# Fitting a minibinder to a tail assembly chaperone

The surface that this 87-residue minibinder covered on its target, a tail assembly chaperone, was a mostly helical patch of aliphatic and aromatic side chains, bordered by charged residues and a short loop. All structures and binding effects described here were computed, and none was measured in an experiment.

Target sequence: MVRTITVDGKEVTFRASAAIPRMYRMKFRRDIMQDMREIDQATRGRSIPPRLLEAFENMAFLMAKHADPKGVPDTVEAWLDGFETFSIYEIFPIIAELWAVNMETVADSKKKFAAANGK

Starting binder: GKKKYRVIVNLDKGEVTINSENIDEKLSKFLKIMALLVALRLKKSGDKKSFKPVVSFSFLGKKFKFLASSEPPEDDDTVIIDFEEEN

Predicted starting complex, target first:
């Protein structure tokens, strides 16, 4: 899934795919599914993970790098330096939606397949 | 009528609450995540609880804008973030 937006006068493209979890583990030595589960638990009144902001920044970077490997810098810090301080908050809704819609689309496809007798 | 959602984040207690009883579960989770991200950024910057007052975004076909809260928080670890659903 691909989304393109304009932030700070430049176009930025994001791509979510099955490759993101592996890229996240290889780059950051963390499990993206565990990090997302901790964020979900925080929304339900559990302790707030100290790396929640970092996790979203890292995921945004990976989706941008995945969409444009040659155009996006090699580090999260270099990529973030290209935005005004609060411009990243225009990006976070896109990242959350790409992740949520991708998971919802998989669930809906399984329901549709079962219901259609396509066993 | 525009729908407004207020999210209250207490970073010290690890609490995130939204003042709406009839909110879609996916939307509630999303707004809580956005509020957490704002609160953590404000804390990281040594913040005086100022934020760019209008950030427009879309979620699942609905449009929102982020509004700075007009109410002062009761303690230093509480951040109040208001969202308004646009028509």
């Amino acid at each position: 899934m691909v989304r393109t937006i304009t932030v700070d006068g430049k176009e930025v493209t994001f791509r979510a795919s099955a490759a993101i979890p592996r890229m996240y583990r290889m780059k950051f030595r963390r499990d993206i599914m565990q990090d997302m589960r901790e964020i979900d638990q925080a929304t339900r009144g559990r302790s707030i993970p100290p790396r929640l902001l970092e996790a979203f920044e890292n995921m945004a970077f990976l989706m941008a790098k995945h969409a444009d490997p040659k155009g996006v810098p090699d580090t999260v810090e270099a990529w973030l330096d290209g935005f005004e301080t609060f411009s990243i908050y225009e990006i976070f809704p896109i990242i959350a939606e790409l992740w949520a819609v991708n998971m919802e689309t998989v669930a809906d496809s399984k329901k549709k397949f079962a219901a259609a007798n396509g066993k | 009528g525009k729908k407004k959602y207020r999210v209250i984040v207490n970073l010290d207690k690890g609490e995130v609450t939204i003042n709406s009883e009839n909110i879609d579960e996916k939307l509630s989770k999303f707004l809580k995540i956005m509020a957490l991200l704002v609160a953590l950024r404000l804390k990281k910057s040594g913040d005086k609880k100022s934020f760019k007052p209008v950030v427009s975004f879309s979620f699942l076909g609905k449009k929102f804008k982020f509004l700075a809260s007009s109410e002062p928080p009761e303690d230093d670890d509480t951040v109040i973030i208001d969202f308004e659903e646009e028509n």

The binder's first helix supplied most of the starting interface. Its I33, L36, L37 and L40 lay over target I39, I48, L52, L53 and F56, while its F30, M34 and V38 covered the stretch from target Y89 to A96. The binder's third strand ran alongside, touching target F86, E90, P93 and E97.

Each variant was built on the best design so far, called the baseline, and compared with it. Substitutions always refer to the binder.

## 1. K26->Q, M34->A and F51->Y

These substitutions were predicted to hurt binding badly. Binder K26 had formed a salt bridge with target E104, M34 had rested on target F92 and P93, and F51 had touched target F86. The variant could not be placed reliably on the target, so there were no new contacts to explain the loss. The starting design remained the baseline.

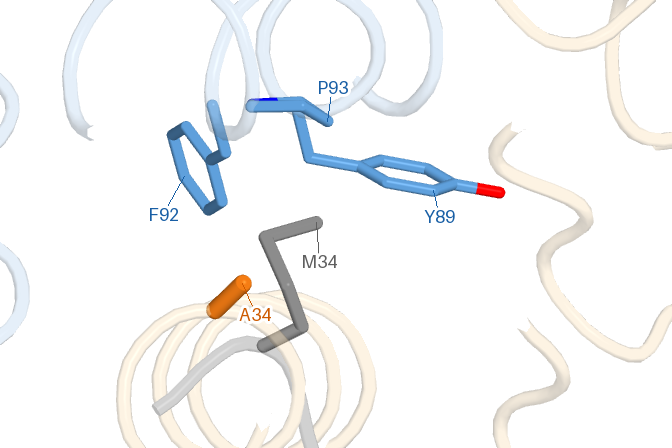
M34->A is shown with the old side chain in gray, the new one in orange, and target Y89, F92 and P93 in blue. Each close-up shows one of several predicted models, with close polar atoms joined by dashes; the text counts only contacts that most of the models share.

## 2. M34->Y and P53->V

Swapped into the baseline, this pair boosted predicted binding. Binder Y34 traded methionine's contacts with target F92 and P93 for Y89 and E90, and hydrogen-bonded to the backbone of target F86. Binder V53 also reached F86, where proline had made no steady contact. Tyrosine's combination of ring and hydroxyl may have helped, as may the valine's added packing. Both were carried forward.

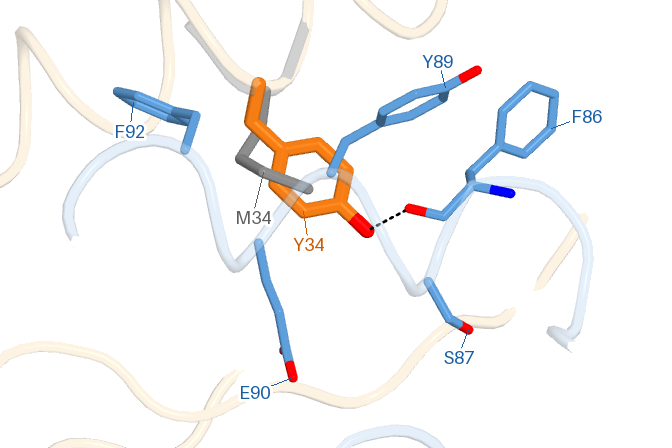
M34->Y is shown near target F86, Y89, E90 and F92, with the old binder laid onto the new pose.

## 3. R41->D and E86->L

In summary, the prediction was a neutral change. Binder D41 kept arginine's contacts with target L53 and Y89, lost target F86, and gained a hydrogen bond to Y89. It also put a negative charge near target E57, which may have offset that bond. Binder position 86 made no steady contact either way. Neither substitution was kept.

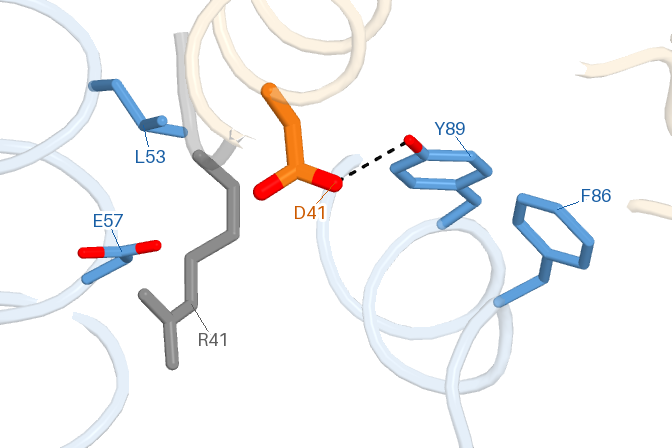
R41->D is shown with target L53, E57, F86 and Y89.

## 4. L11->A and L40->F

Judged against the baseline, the modelled effect on binding was a reduction. Binder F40 touched the same target residues as leucine had, I48, L52 and L53, so the ring found no new partner. In a binder loop, A11 only grazed target I48, which L11 had leaned against. Either lost coverage or awkward bulk could have been responsible, and both substitutions were dropped.

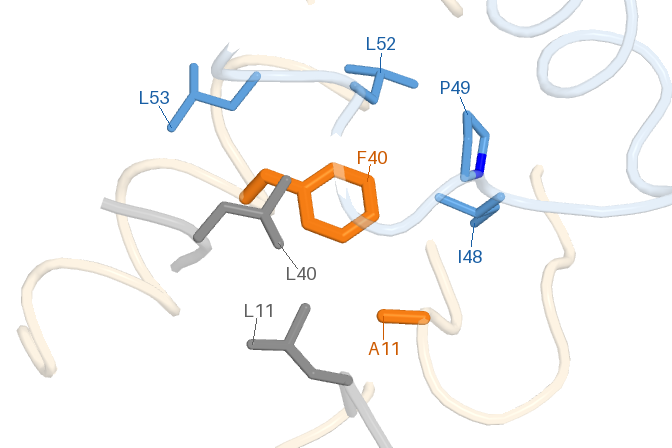
L40->F and L11->A are shown with target I48, P49, L52 and L53.

## 5. I33->L, L36->I and S45->K

This variant was predicted to perform better against the target than the baseline. Binder position 33 moved from target T43 and F92 to I39, while position 36 kept target I48 and exchanged L52 for A42 and T43. Neither serine nor lysine at binder position 45 made steady contact. Leucine and isoleucine differ only in branching, so a better shape match is plausible, although no substitution was isolated. All three joined the baseline.

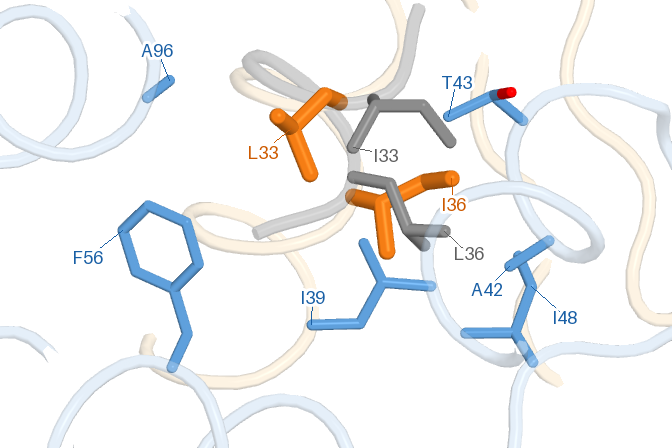
L36->I and I33->L are shown near target I39, A42, T43 and I48, with the old binder laid onto the new pose.

## 6. T17->E

The T17->E substitution was computed to be neutral for binding. This position on the binder's second strand had no lasting contact with the target as either residue, so the new charge presumably had little to act on. The baseline kept threonine.

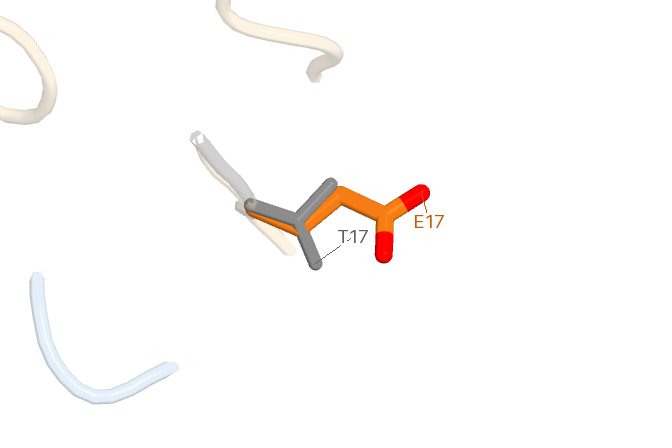
T17->E is shown with no target residue close enough to draw.

## 7. R41->F and V55->P

Introduced into the baseline, these substitutions impaired predicted binding. Binder F41 kept target L53, I88 and Y89 and added T85 and F86, but gave up arginine's salt bridge to target E57, which binder K44 took over. Binder P55 lost valine's contact with target P93, and the backbone hydrogen bond from binder S58 to target E97 disappeared. Proline lacks a backbone NH and may have distorted the strand. The pair was discarded.

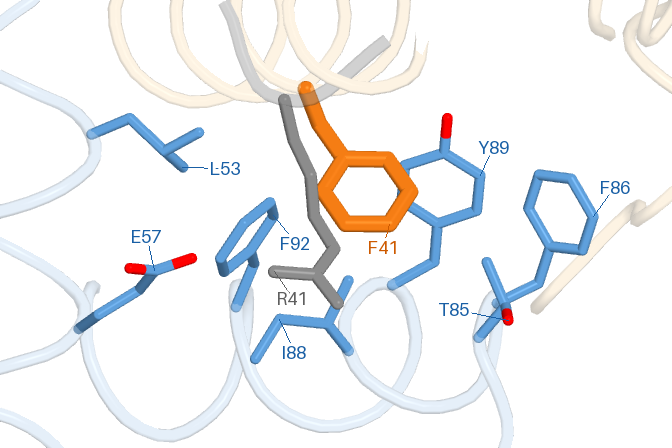
R41->F is shown with target L53, E57, T85, F86, I88 and Y89.

## 8. G14->S, R41->A and K44->R

Taken together, these were a predicted setback. Binder A41 still touched target L53 and Y89 but lost I88 and the salt bridge to E57, which binder R44 formed instead. Binder S14 pressed against target S47, in a loop that glycine had only skimmed. The replacement bridge evidently did not rescue the combination, and the baseline stood.

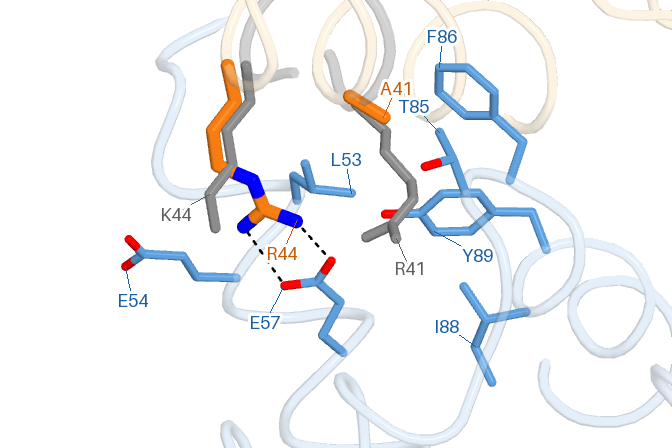
R41->A and K44->R are shown with target L53, E57, I88 and Y89.

## 9. K32->V, L40->G and R41->Q

The computed effect, relative to the baseline, was a large reduction in binding. Binder G40 lost leucine's hold on target I48 and L53, and Q41 retained only target I88. Binder V32 touched target T43 as lysine had. The binder shifted, with its G14 and V16 pairing backbone to backbone with target I48 and R46. Glycine probably left a gap and loosened the helix, though its share is unknown. Nothing was kept.

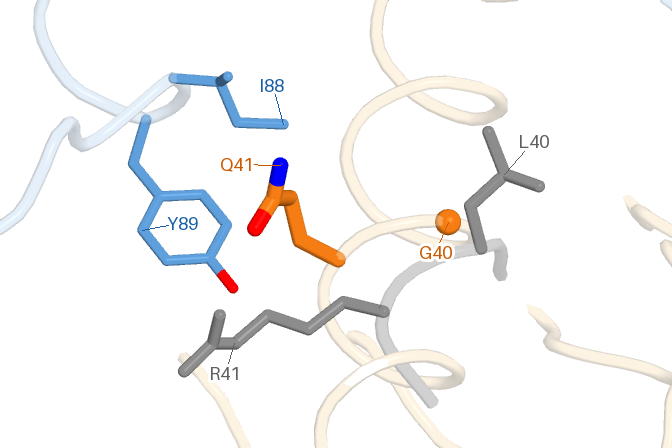
R41->Q and L40->G are shown near target I88 and Y89, with the old binder laid onto the new pose.

## 10. R41->D

Against the target, the R41->D variant was modelled as performing better than the baseline. Aspartate kept target L53 and Y89 and hydrogen-bonded to Y89, while losing I88 and replacing the salt bridge to E57 with a like-charge approach. Nearby, binder V38 gained contact with target F92, and binder K45 with target T85.

The hydrogen bond and extra packing may have outweighed the repulsion. The same bond appeared in variant 3 without a net gain, so the benefit seemed to depend on the rest of the sequence. D41 was carried forward.

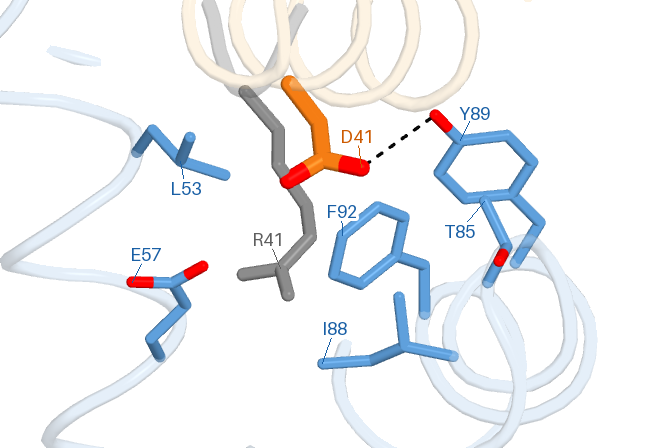
R41->D is shown with target L53, E57, T85, I88, Y89 and F92.

## 11. Y34->F and L40->R

This pair was predicted to hurt binding severely. In the baseline, binder Y34 hydrogen-bonded to the backbone of target Y89. Phenylalanine, lacking the hydroxyl, lost that bond and also the contact with target F92. Binder R40 added target P49, P50 and a hydrogen bond to the I48 backbone, but brought a charge into leucine's nonpolar site. Either could have been costly, and both were dropped.

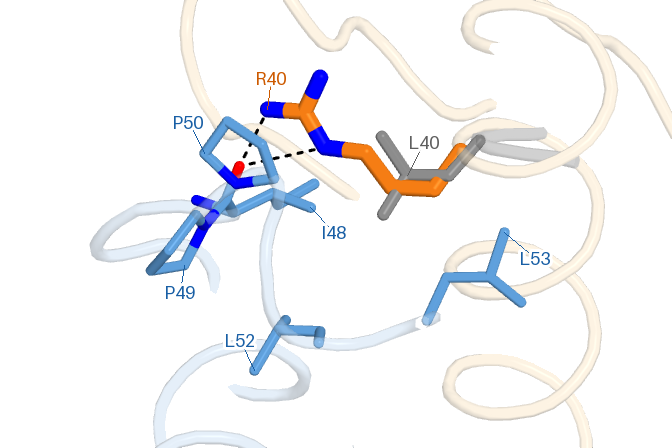
L40->R is shown with target I48, P49, P50, L52 and L53.

## 12. K32->W, L40->R and S50->E

Placed in the baseline, these substitutions greatly impaired modelled binding. Binder R40 only brushed target I48, P49 and L53, losing leucine's close fit. Binder W32 lay against target T43 and R46, where lysine had hardly reached T43, and E50 lost serine's faint contact with target F86. The pose shifted, perhaps through both the new bulk and the weakened hydrophobic anchor. The baseline was unchanged.

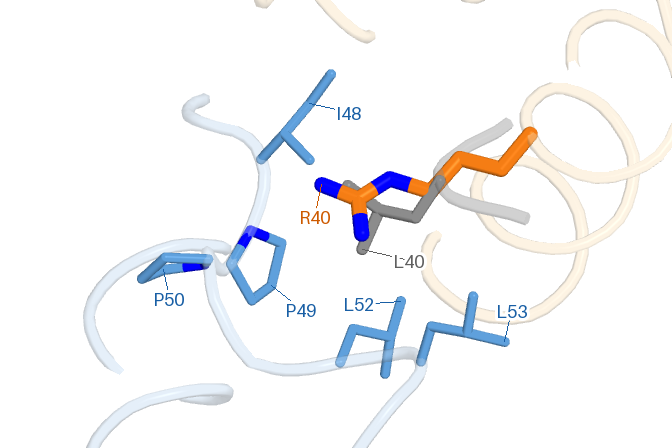
L40->R is shown beside target I48, P49, P50, L52 and L53.

## 13. G14->L and K29->R

The computed verdict on this pair was a setback. Binder R29 lost lysine's salt bridge to target D40 and rested against target R44, a like charge. Binder L14 reached target I48, while binder I36 lost both that residue and target T43. Poorer charge pairing and crowding at the loop were both plausible causes. Neither substitution was retained.

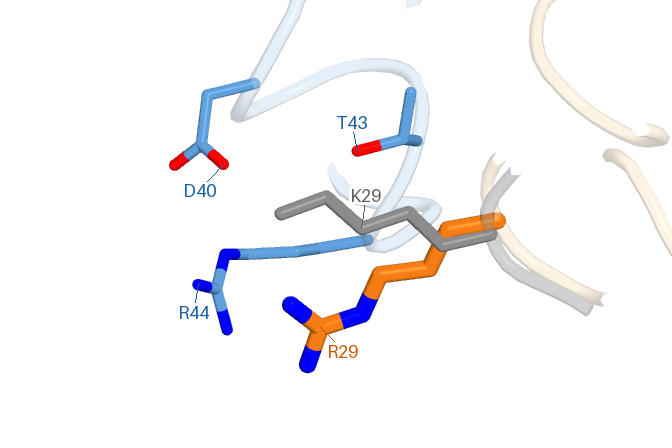
K29->R is shown with target D40, T43 and R44.

## 14. L37->Y, K44->H and G61->Q

Compared with the baseline, the expected effect on binding was a steep reduction. Binder Y37 kept leucine's partners, target F56 and F92, and spread onto L53, I88 and Y89. Binder H44 touched target L53 but lost lysine's salt bridge to E57, and position 61 still made no steady contact. Binder V38, V55 and S58 all lost contacts, suggesting that the larger ring may have propped the interface apart. The variant was set aside.

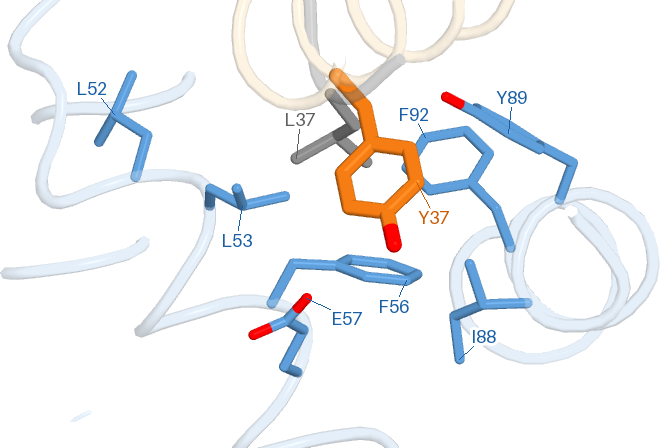
L37->Y is shown with target L53, F56, I88, Y89 and F92.

## 15. G14->P, D41->S and L60->F

This variant performed worse than the baseline in the prediction. Binder S41 preserved the hydrogen bond to target Y89 and removed the like charge near E57, while binder P14 and F60 gained contacts with target I48 and E104, respectively. Those local changes did not explain the result, although binder V16, V38 and K45 lost packing elsewhere. None of the substitutions was kept.

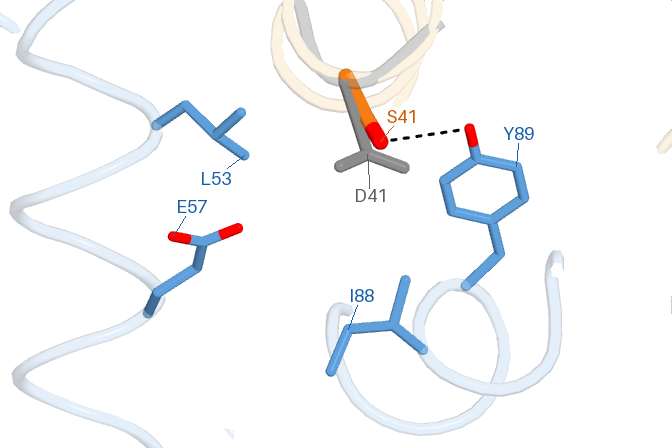
D41->S is shown with target L53, E57, I88 and Y89.

## 16. L11->F

The L11->F substitution was predicted to be neutral for binding. Phenylalanine covered target I48 as leucine had, while binder I36 lost its contact there. The larger side chain seemed merely to redistribute the packing, and leucine stayed.

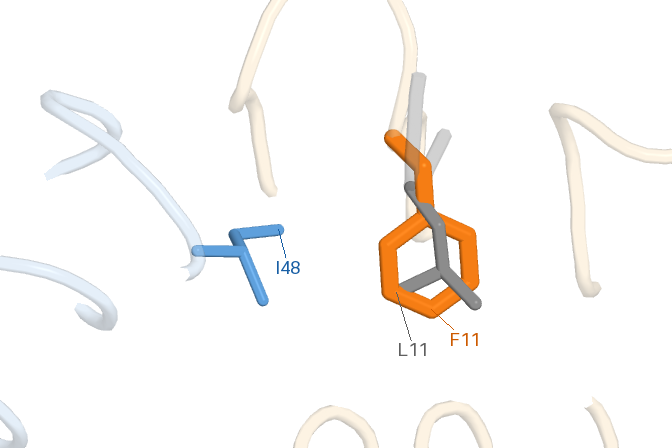
L11->F is shown with target I48.

## 17. G14->L and S50->A

Swapped into the baseline, this pair weakened computed binding. Binder L14 pressed on target S47 and I48, which glycine had only skimmed, and binder I36 lost target T43. Binder position 50 grazed target F86 both before and after, making the leucine the likelier cause. Both substitutions were dropped.

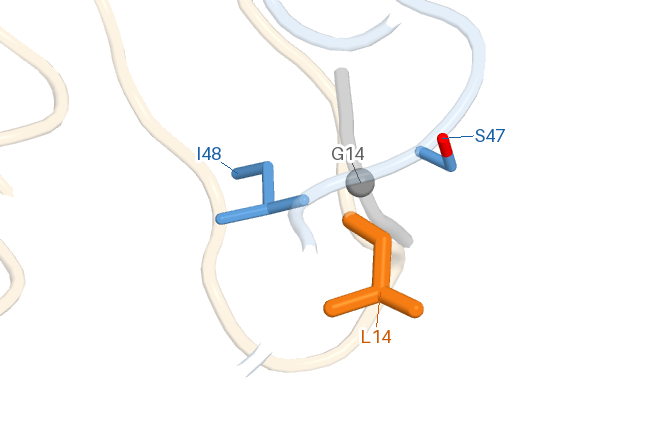
G14->L is shown with target S47 and I48.

## 18. G14->L and T17->E

Overall, the prediction was a setback, and the baseline stood. Binder L14 again met target I48, and binder I36 again lost target T43. Binder V38 and F51 also lost target F92 and Y89, respectively. T17->E made no steady contact and had been neutral alone on an earlier baseline, which pointed to bulk at position 14 as the problem.

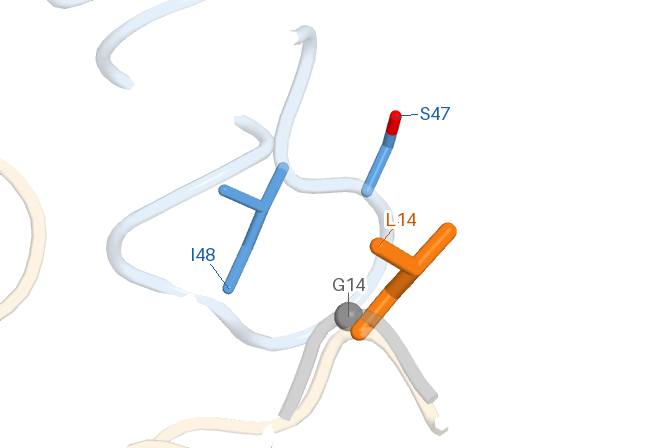
G14->L is shown next to target S47 and I48.

## 19. K32->E, L33->Y and D41->L

The modelled effect, judged against the baseline, was a large drop in binding. Binder Y33 extended beyond target I39 to T43 and L52, and binder E32 also settled against T43. Binder L41 kept target L53 but exchanged Y89 and its hydrogen bond for T85 and I88. The binder shifted into the backbone pairing seen in variant 9, possibly because of the added bulk or the lost bond. The variant was discarded.

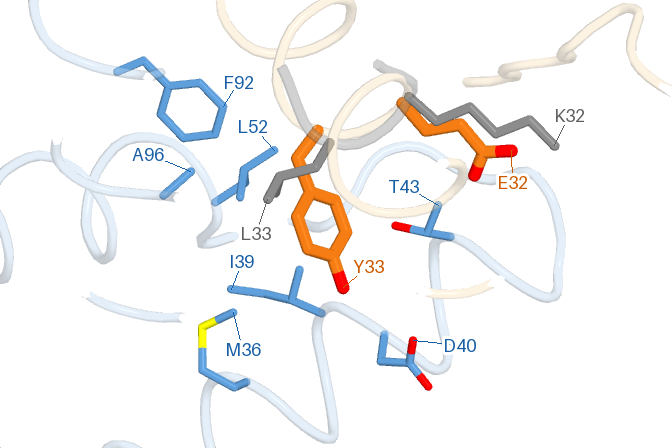
L33->Y and K32->E are shown with target I39, D40, T43 and L52.

## The resulting design

The best design overall was variant 10, which carried I33->L, M34->Y, L36->I, R41->D, S45->K and P53->V. It was predicted to bind far better than the start, with a confidently modelled interface.

Final binder: GKKKYRVIVNLDKGEVTINSENIDEKLSKFLKLYAILVALDLKKKGDKKSFKVVVSFSFLGKKFKFLASSEPPEDDDTVIIDFEEEN

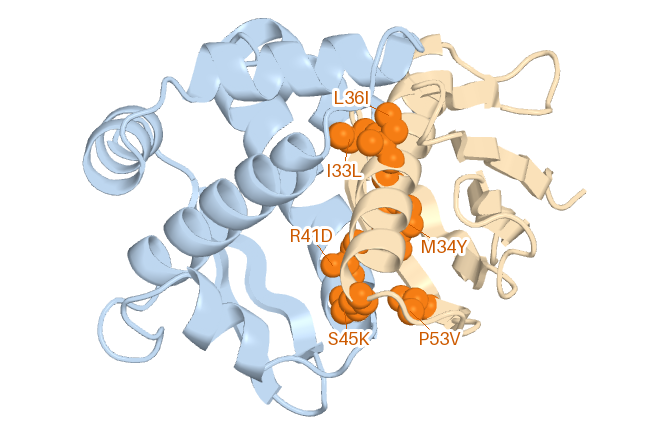
The final complex is shown with the target in pale blue, the binder in pale orange, and side chains that differ from the start as orange spheres.

## What this target wants from a binder

The predictions favored a helix with medium-sized aliphatic side chains along its contact face: L33 against target I39, I36 against target A42, T43 and I48, L37 against target F56 and F92, and L40 against target I48 and L53. Binder F30 and V38, together with F51, V53, V55 and F57 on the third strand, extended that nonpolar cover around target Y89 and P93.

The favored polar groups had specific partners. Binder Y34 and D41 both hydrogen-bonded to target Y89, binder K29 and K44 formed salt bridges with target D40 and E57, and binder K45 bonded to the backbone of target T85. Only R41->D was isolated as a predicted gain.

The predictions argued against replacing binder G14 beside the target loop, putting glycine, arginine or phenylalanine at binder position 40, adding tyrosine at 33 or 37, or placing proline at 55. These warnings are inferences from combined substitutions. Several such variants reached new target residues yet lost predicted affinity, so the models favored preserving the fit of the whole helix and strand over enlarging individual side chains.